The target is the UPF0102 protein EDF64_104345 from Curtobacterium, or possibly one domain of it. The site comprises a helical face and neighbouring strands and loops, and the binder is a 122-residue nanobody.

Target sequence: MEQTPLRNGSLGRFGEDRAAEWLEERGFRLVERNWRCARGEVDIIAWHSCTLVFIEVKTRSGISTGHPFEAITASKMSRLRRLVPAWFDDHPEVSARAVRIDAVAVHVDGDRVVVEHLEGVR

Starting nanobody: EVQLQASGGGLVQAGGSLRLSCAASGSILSIDVIAWYRQSPGKERELVAKSYDGTTTYADSVKGRFTISNDAAKNTVDLQMNSLKPEDTAVYYCNALLYIDVGGIDGWAGVWGQGTQVTVSS

The two are predicted to dock like this:
């Protein structure tokens, strides 16, 4: 079979799958993926120990190797910050004494995949 | 270190009114989701009223009789209960998703207040 690049324009879905696998290998227990509401979408929601973690996944292809977590700006934090209460509004039975937002960057270069994780974005 | 204190319960005749108050204390930056629940003996806790992003939601059994209000300056949320019925007898609990600052780290905490008894006699 000849080498086929990522098809169907789903680079983001491929990266999200890799991020989910990477997180599970490191002790995260996934609760939900691609949760949507009127205000936006959260890519991955997972328990890490006793903390409920809301995770944004960024997938890039090629040689973009700059400062991946510099893209976690005040505006991105503001967007994610609005989504956390929205999720709890939709899940009133869930109790979490600690809640955090993380970012995961997935870099795809041909067959190579590199994952970077930033715990506790501000 | 953050706390919720519920108060205002008591004994009242059917048709009467009570005002419950829930006060949040600690290093709170905002109160993002607020809810009142109630629980009668031998029954599961049920949602009574919820406030999120300027929108309120009420259980069908209390619509038109109960009203949530809040005072962001005092970090309090009240539940005004009118036209009380014997079936409203329960322990009432407040619950909130608080946005907090602990040692320079921002995050959320889901917190429950202690219950306050409401008893409605015929």
């Amino acid at each position: 079979m000849e080498q086929t690049p990522l098809r169907n324009g789903s680079l983001g879905r491929f990266g999200e799958d890799r991020a989910a696998e990477w997180l599970e290998e490191r002790g995260f227990r996934l609760v939900e993926r691609n949760w949507r509401c009127a205000r936006g979408e959260v890519d991955i929601i997972a328990w890490h120990s006793c903390t409920l973690v809301f995770i944004e996944v960024k997938t890039r292809s090629g040689i973009s190797t700059g400062h991946p977590f510099e893209a976690i700006t005040a505006s991105k934090m503001s967007r994610l910050r609005r989504l956390v209460p929205a999720w709890f509004d939709d899940h009133p039975e869930v109790s979490a004494r600690a809640v955090r937002i993380d970012a995961v960057a997935v870099h795809v270069d041909g067959d190579r995949v590199v994952v970077e994780h930033l715990e506790g974005v501000r | 270190e953050v706390q919720l204190q519920a108060s205002g319960g008591g004994l009242v005749q059917a048709g009467g009114s009570l005002r419950l108050s829930c006060a949040a204390s600690g290093s709170i930056l905002s109160i993002d989701v607020i809810a009142w629940y109630r629980q009668s003996p031998g029954k599961e806790r049920e949602l009574v009223a919820k406030s999120y992003d300027g929108t309120t939601t009420y259980a069908d059994s209390v619509k038109g009789r109960f009203t949530i209000s809040n005072d962001a300056a005092k970090n309090t949320v009240d539940l005004q209960m009118n036209s009380l019925k014997p079936e409203d007898t329960a322990v009432y609990y407040c619950n909130a998703l608080l946005y907090i600052d602990v040692g320079g780290i921002d995050g959320w905490a889901g917190v429950w207040g202690q219950g306050t008894q409401v008893t409605v006699s015929s």

Structures and outcomes are computed rather than measured, each effect coming from a comparison of predicted interfaces. Numbering is sequential along each chain, and residues belong to the binder unless marked as the target's.

Initially, CDR1 rests on target P85, CDR2 forms salt bridges with target R39 and D89, and CDR3 sets W108 against target R81, V84, V99 and I101. Each variant is made from and compared with the working design, the best so far.

Carrying S30W, the nanobody is predicted to bind far worse than the starting design. S30 in CDR1 has no stable target contact and the variant cannot be placed reliably, so the contacts leave the loss unexplained.

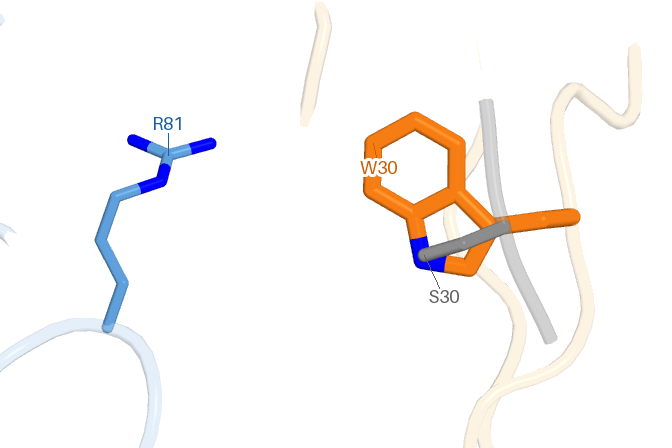
S30W is shown with target R81, with the old side chain gray, the new one orange and the target blue. Dashes in these pictures mark polar contacts in a single prediction; the text follows the consensus of the predictions, so the two can differ.

With D53Q and Y99Q, the predicted interface is far poorer. D53 in CDR2 had paired with target R39, and Y99 in CDR3 had lain against target R81. No dependable binding mode emerges, perhaps because glutamine supplies neither the charge nor the ring.

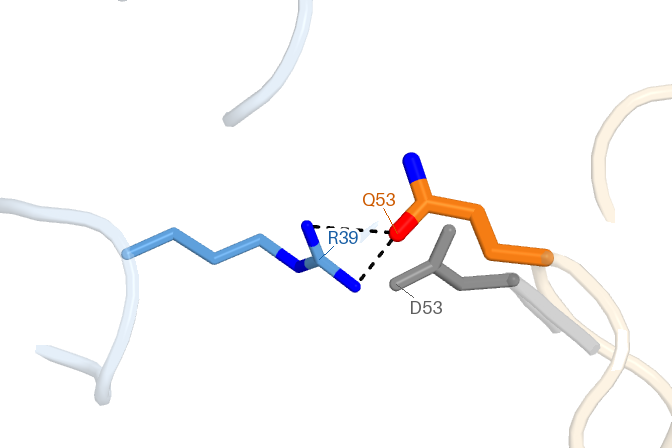
D53Q is shown with target R39.

The Y99Q, G107E variant is predicted to be an improved binder and becomes the working design. Q99 only grazes target R81, but E107 packs against target R100, where glycine had merely brushed target V99. Nearby, I105 gains contact with target G120. The added CDR3 packing may outweigh the lost ring.

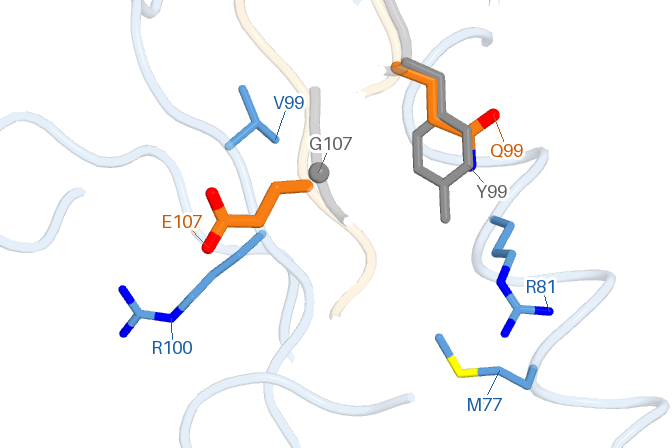
Y99Q and G107E are shown with target M77, R81, V99 and R100.

In the model, Y52F, D53Y and D106F together sharply lower affinity, leaving the complex ill-defined. They remove the Y52 hydroxyl and D53 carboxylate that held target R39, along with a salt bridge from D106 to target R81. Aromatic rings may be poor substitutes for this set of polar contacts.

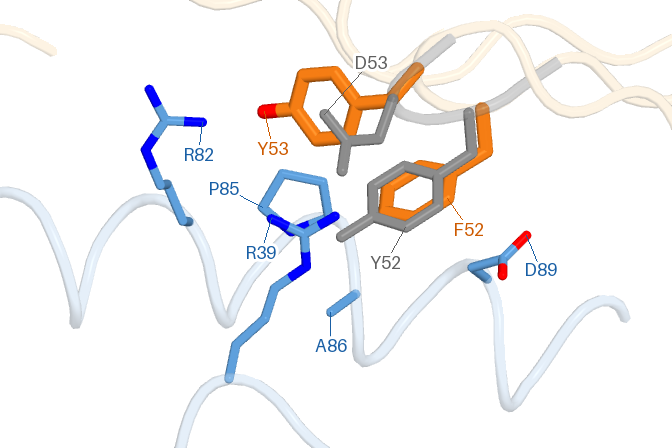
Y52F and D53Y are shown with target R39, R82, P85, A86 and D89.

Against the working design, the combination of D53G, L97V and E107L is computed to be far worse, with no trustworthy placement. It removes the charge facing target R39, shortens the CDR3 leucine on target P85 and F88, and replaces the glutamate on target R100. Any of these could contribute.

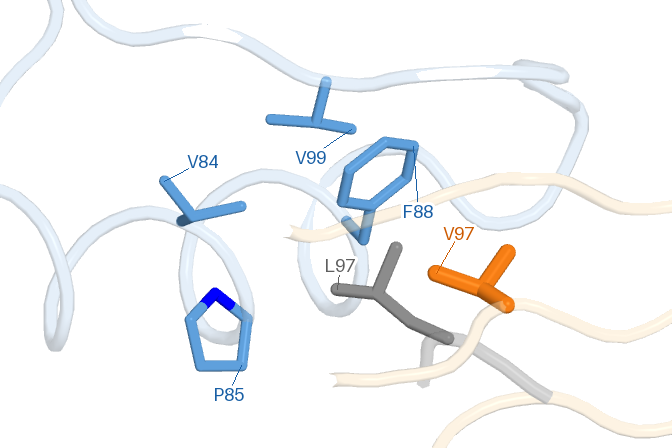
L97V is shown with target V84, P85, F88 and V99.

With V33I, the modelled complex appears more stable, and the mutation is kept. Valine at this CDR1 position reached only target P85, whereas isoleucine also reaches target F88 and D89. The extra carbon plausibly fills space along the helix while preserving the β-branched shape.

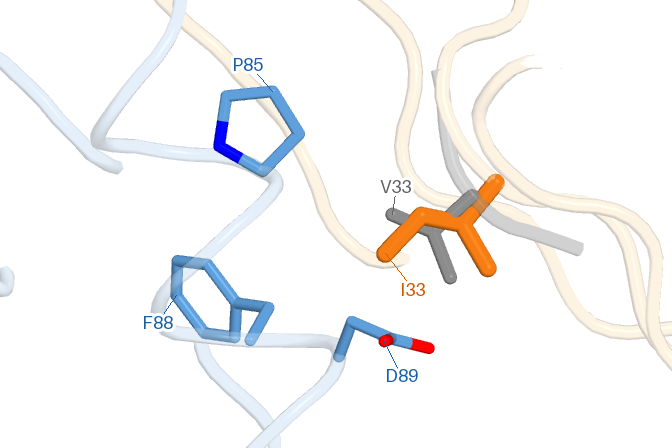
V33I is shown with target P85, F88 and D89.

Carrying D53Y and D106Y, the nanobody is expected to bind far more weakly. Y53 gives up the salt bridge to target R39 and only skims target R82 and P85, while Y106 trades the salt bridge to target R81 for packing on that residue. Either lost charge pair could be responsible.

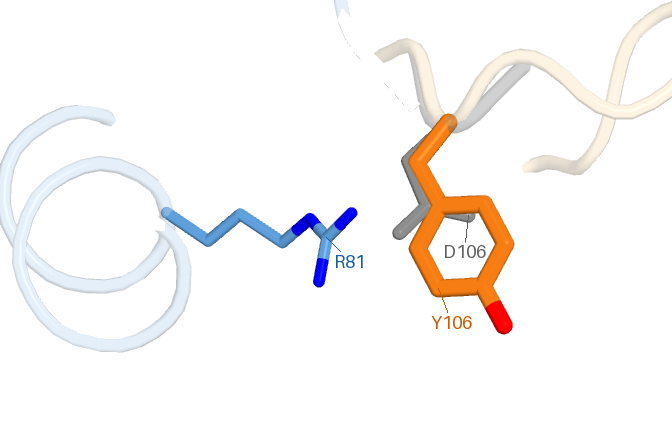
D106Y is shown with target R81.

The interface predicted for I33L, L97V and G110L is far worse. L33 retains target D89 but loses target P85 and F88. V97 keeps the partners of L97, and L110 in CDR3 preserves the backbone hydrogen bond to target A96 while adding contact with target F88. Elsewhere in that loop, I105 exchanges target R122 for target R100 and E119, D106 leaves its salt bridge with target R81 and meets target A98, and E107 loses target R100. Both poorer helix packing and a displaced loop may matter.

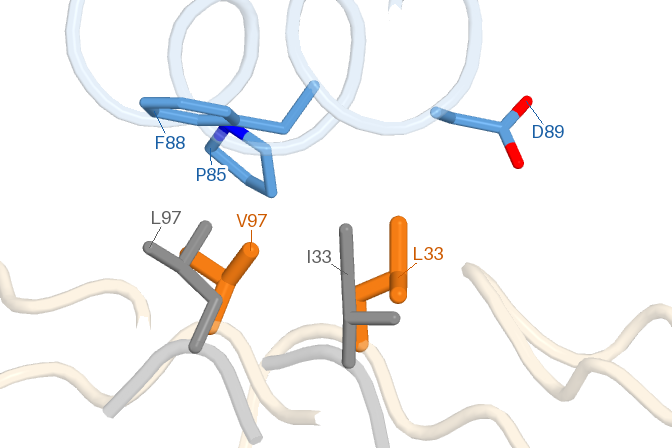
I33L and L97V are shown with target P85, F88 and D89.

The Q99K, I105M, A109G variant is predicted to be severely impaired. K99 loses the faint contact with target R81, possibly through charge repulsion. M105 holds target R122 but not target G120, and G109, like alanine, scarcely meets target A96 and R97. The G104 hydrogen bond to target R122 and the E107 packing on target R100 disappear. New contacts from D106, W108 and W112 to target R81, P85 and S95, respectively, apparently do not compensate.

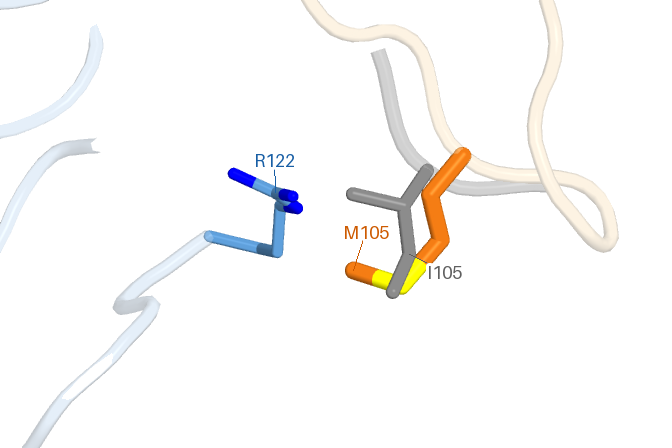
I105M is shown with target R122, with the old binder laid onto the new pose.

According to the model, K50R, Y52R and W108F greatly reduce affinity, and the binder's position becomes uncertain. K50 in CDR2 had paired with target D89, Y52 had covered target P85, A86 and D89, and W108 had spanned helix and strand. The arginines may fit poorly, and phenylalanine offers less surface than tryptophan.

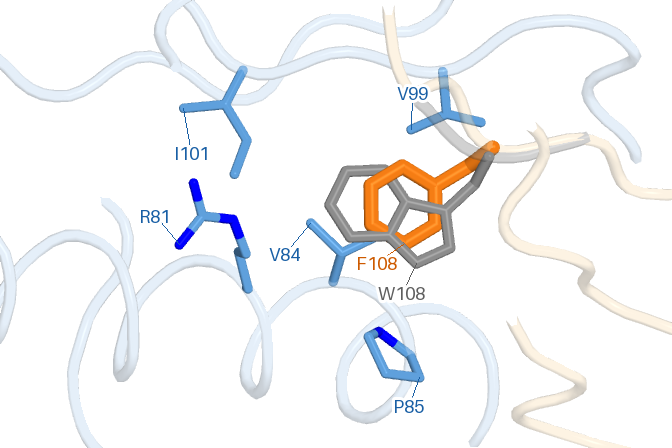
W108F is shown with target R81, V84, P85, V99 and I101, with the variant laid onto the earlier pose.

Relative to the working design, Q99Y is computed to be about equivalent and is not kept. Tyrosine turns a glancing contact with target R81 into a hydrogen bond without evident benefit. This hints that the earlier gain from Y99Q and G107E owed more to the glutamate.

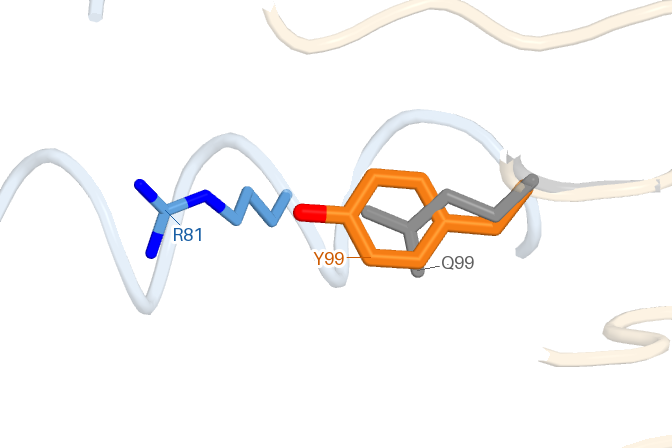
Q99Y is shown with target R81.

With Q99Y, D106Y and E107G, the modelled complex appears more stable and becomes the working design. Y99 lies against target R81, and W108 gains target P85. However, Y106 abandons the salt bridge to target R81 and just brushes target V121, while G107 exchanges packing on target R100 for slight contact with target V99. The contacts explain the gain only partly; CDR3 may settle better as a whole.

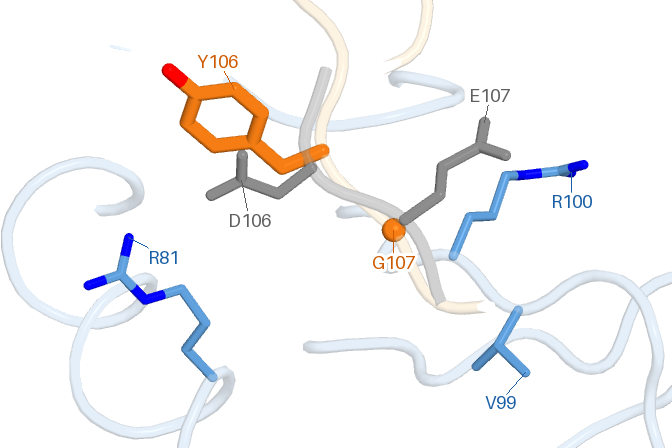
D106Y and E107G are shown with target R81, V99 and R100.

Carrying Y52F, L97V and Y99L, the nanobody is predicted to bind far worse and finds no convincing orientation. F52 lacks the hydroxyl that bonded to target R39, and smaller side chains replace L97 on target P85 and F88 and Y99 on target R81. Their separate costs are unresolved.

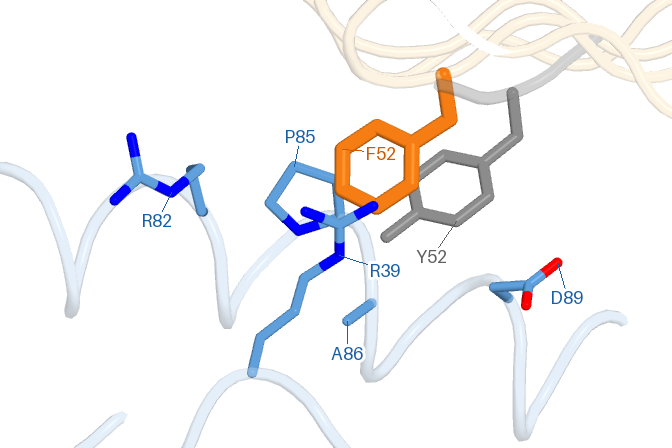
Y52F is shown with target R39, R82, P85, A86 and D89.

For K50H, I105D and G107M, the predicted interface is worse. Lysine had offered target D89 both a salt bridge and a hydrogen bond to its backbone, whereas the shorter, mostly neutral histidine offers only hydrogen bonding. D105 loses target G120, and M107 engages target V99 as faintly as glycine did. The losses at 50 and 105 are plausible causes.

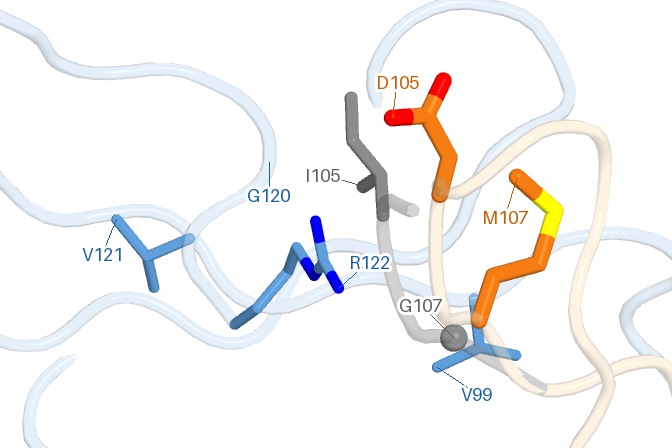
I105D and G107M are shown with target V99, G120, V121 and R122.

The K50D, Y99R variant is predicted to be a much poorer binder, with no well-defined complex. In the previous arrangement, D50 would face target D89 and R99 would face target R81, so repulsion between like charges is a reasonable explanation.

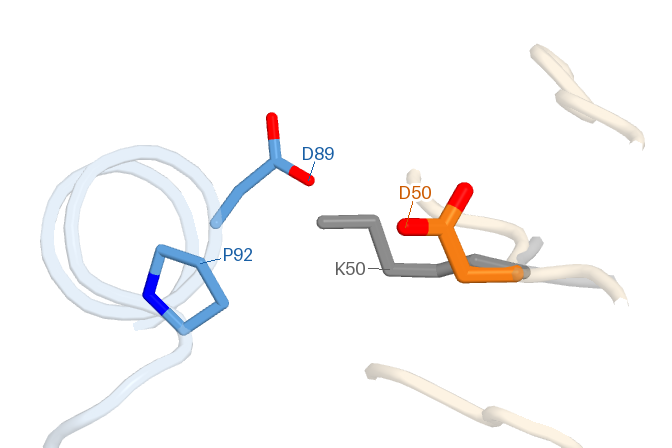
K50D is shown with target D89 and P92, with the variant laid onto the earlier pose.

In the model, W108M and G110M strongly lower affinity and leave the binding geometry unresolved. W108 and G110 had formed backbone hydrogen bonds with target V99 and A96, respectively. Methionine can make such bonds too, but losing the broad indole or adding bulk at 110 may unseat the loop.

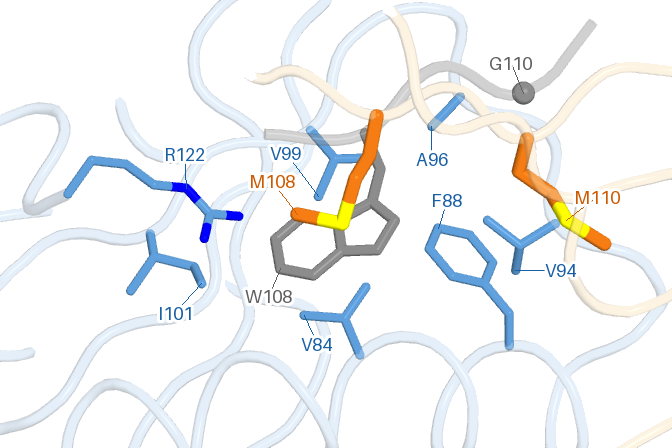
W108M and G110M are shown with target V84, F88, A96, V99 and I101.

Compared with the working design, I33F with I105L is computed to be about equal and is not adopted. F33 contacts target P85 and D89 but not target F88, and L105 stays on target G120. D32 and W108 lose target P85, perhaps offset by D53 packing on target R39 and by new hydrogen bonds from Y52 to target D89 and from G110 to target R97.

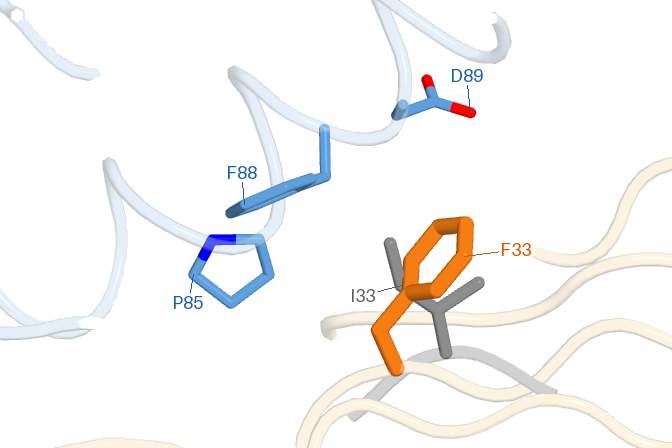
I33F is shown with target P85, F88 and D89.

The best design overall is the one produced by Q99Y, D106Y and E107G. Because positions 99 and 107 have reverted, it differs from the start only by V33I and D106Y. It is predicted to bind far better than the start, through a confidently modelled interface.

Final nanobody: EVQLQASGGGLVQAGGSLRLSCAASGSILSIDIIAWYRQSPGKERELVAKSYDGTTTYADSVKGRFTISNDAAKNTVDLQMNSLKPEDTAVYYCNALLYIDVGGIYGWAGVWGQGTQVTVSS

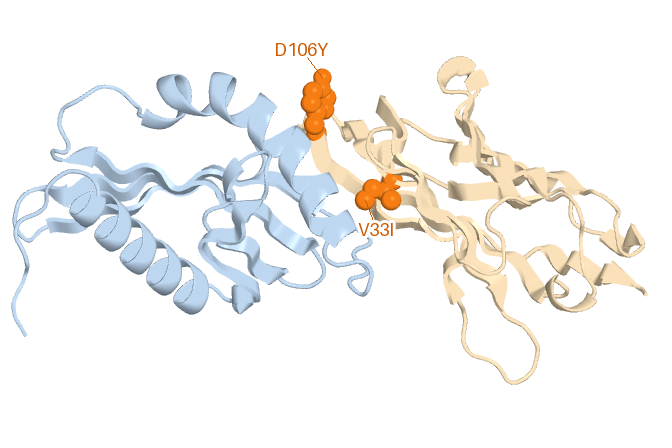
The final complex is shown with the target pale blue, the binder pale orange and the side chains from V33I and D106Y as orange spheres.

For this target, the predictions favor nonpolar packing on the helix, flanked by complementary charges. I33 and L97 cover target P85 and F88, and isoleucine at 33 is the only gain isolated by a single mutation. Around them, the favored residues are lysine at 50 for target D89, and tyrosine at 52 and aspartate at 53 for target R39. CDR3 supplies a large aromatic at 108, an aliphatic side chain at 105, and backbone hydrogen bonds from G104, W108 and G110. Position 99 accepts tyrosine or glutamine, and the salt bridge from 106 is dispensable when Y106 accompanies Y99 and G107.

The predictions disfavor tryptophan at 30. On the evidence of combined mutations only, they also disfavor losing the charge at 50 or 53, placing a positive residue at 99, and shrinking the side chains at 52, 97 or 108.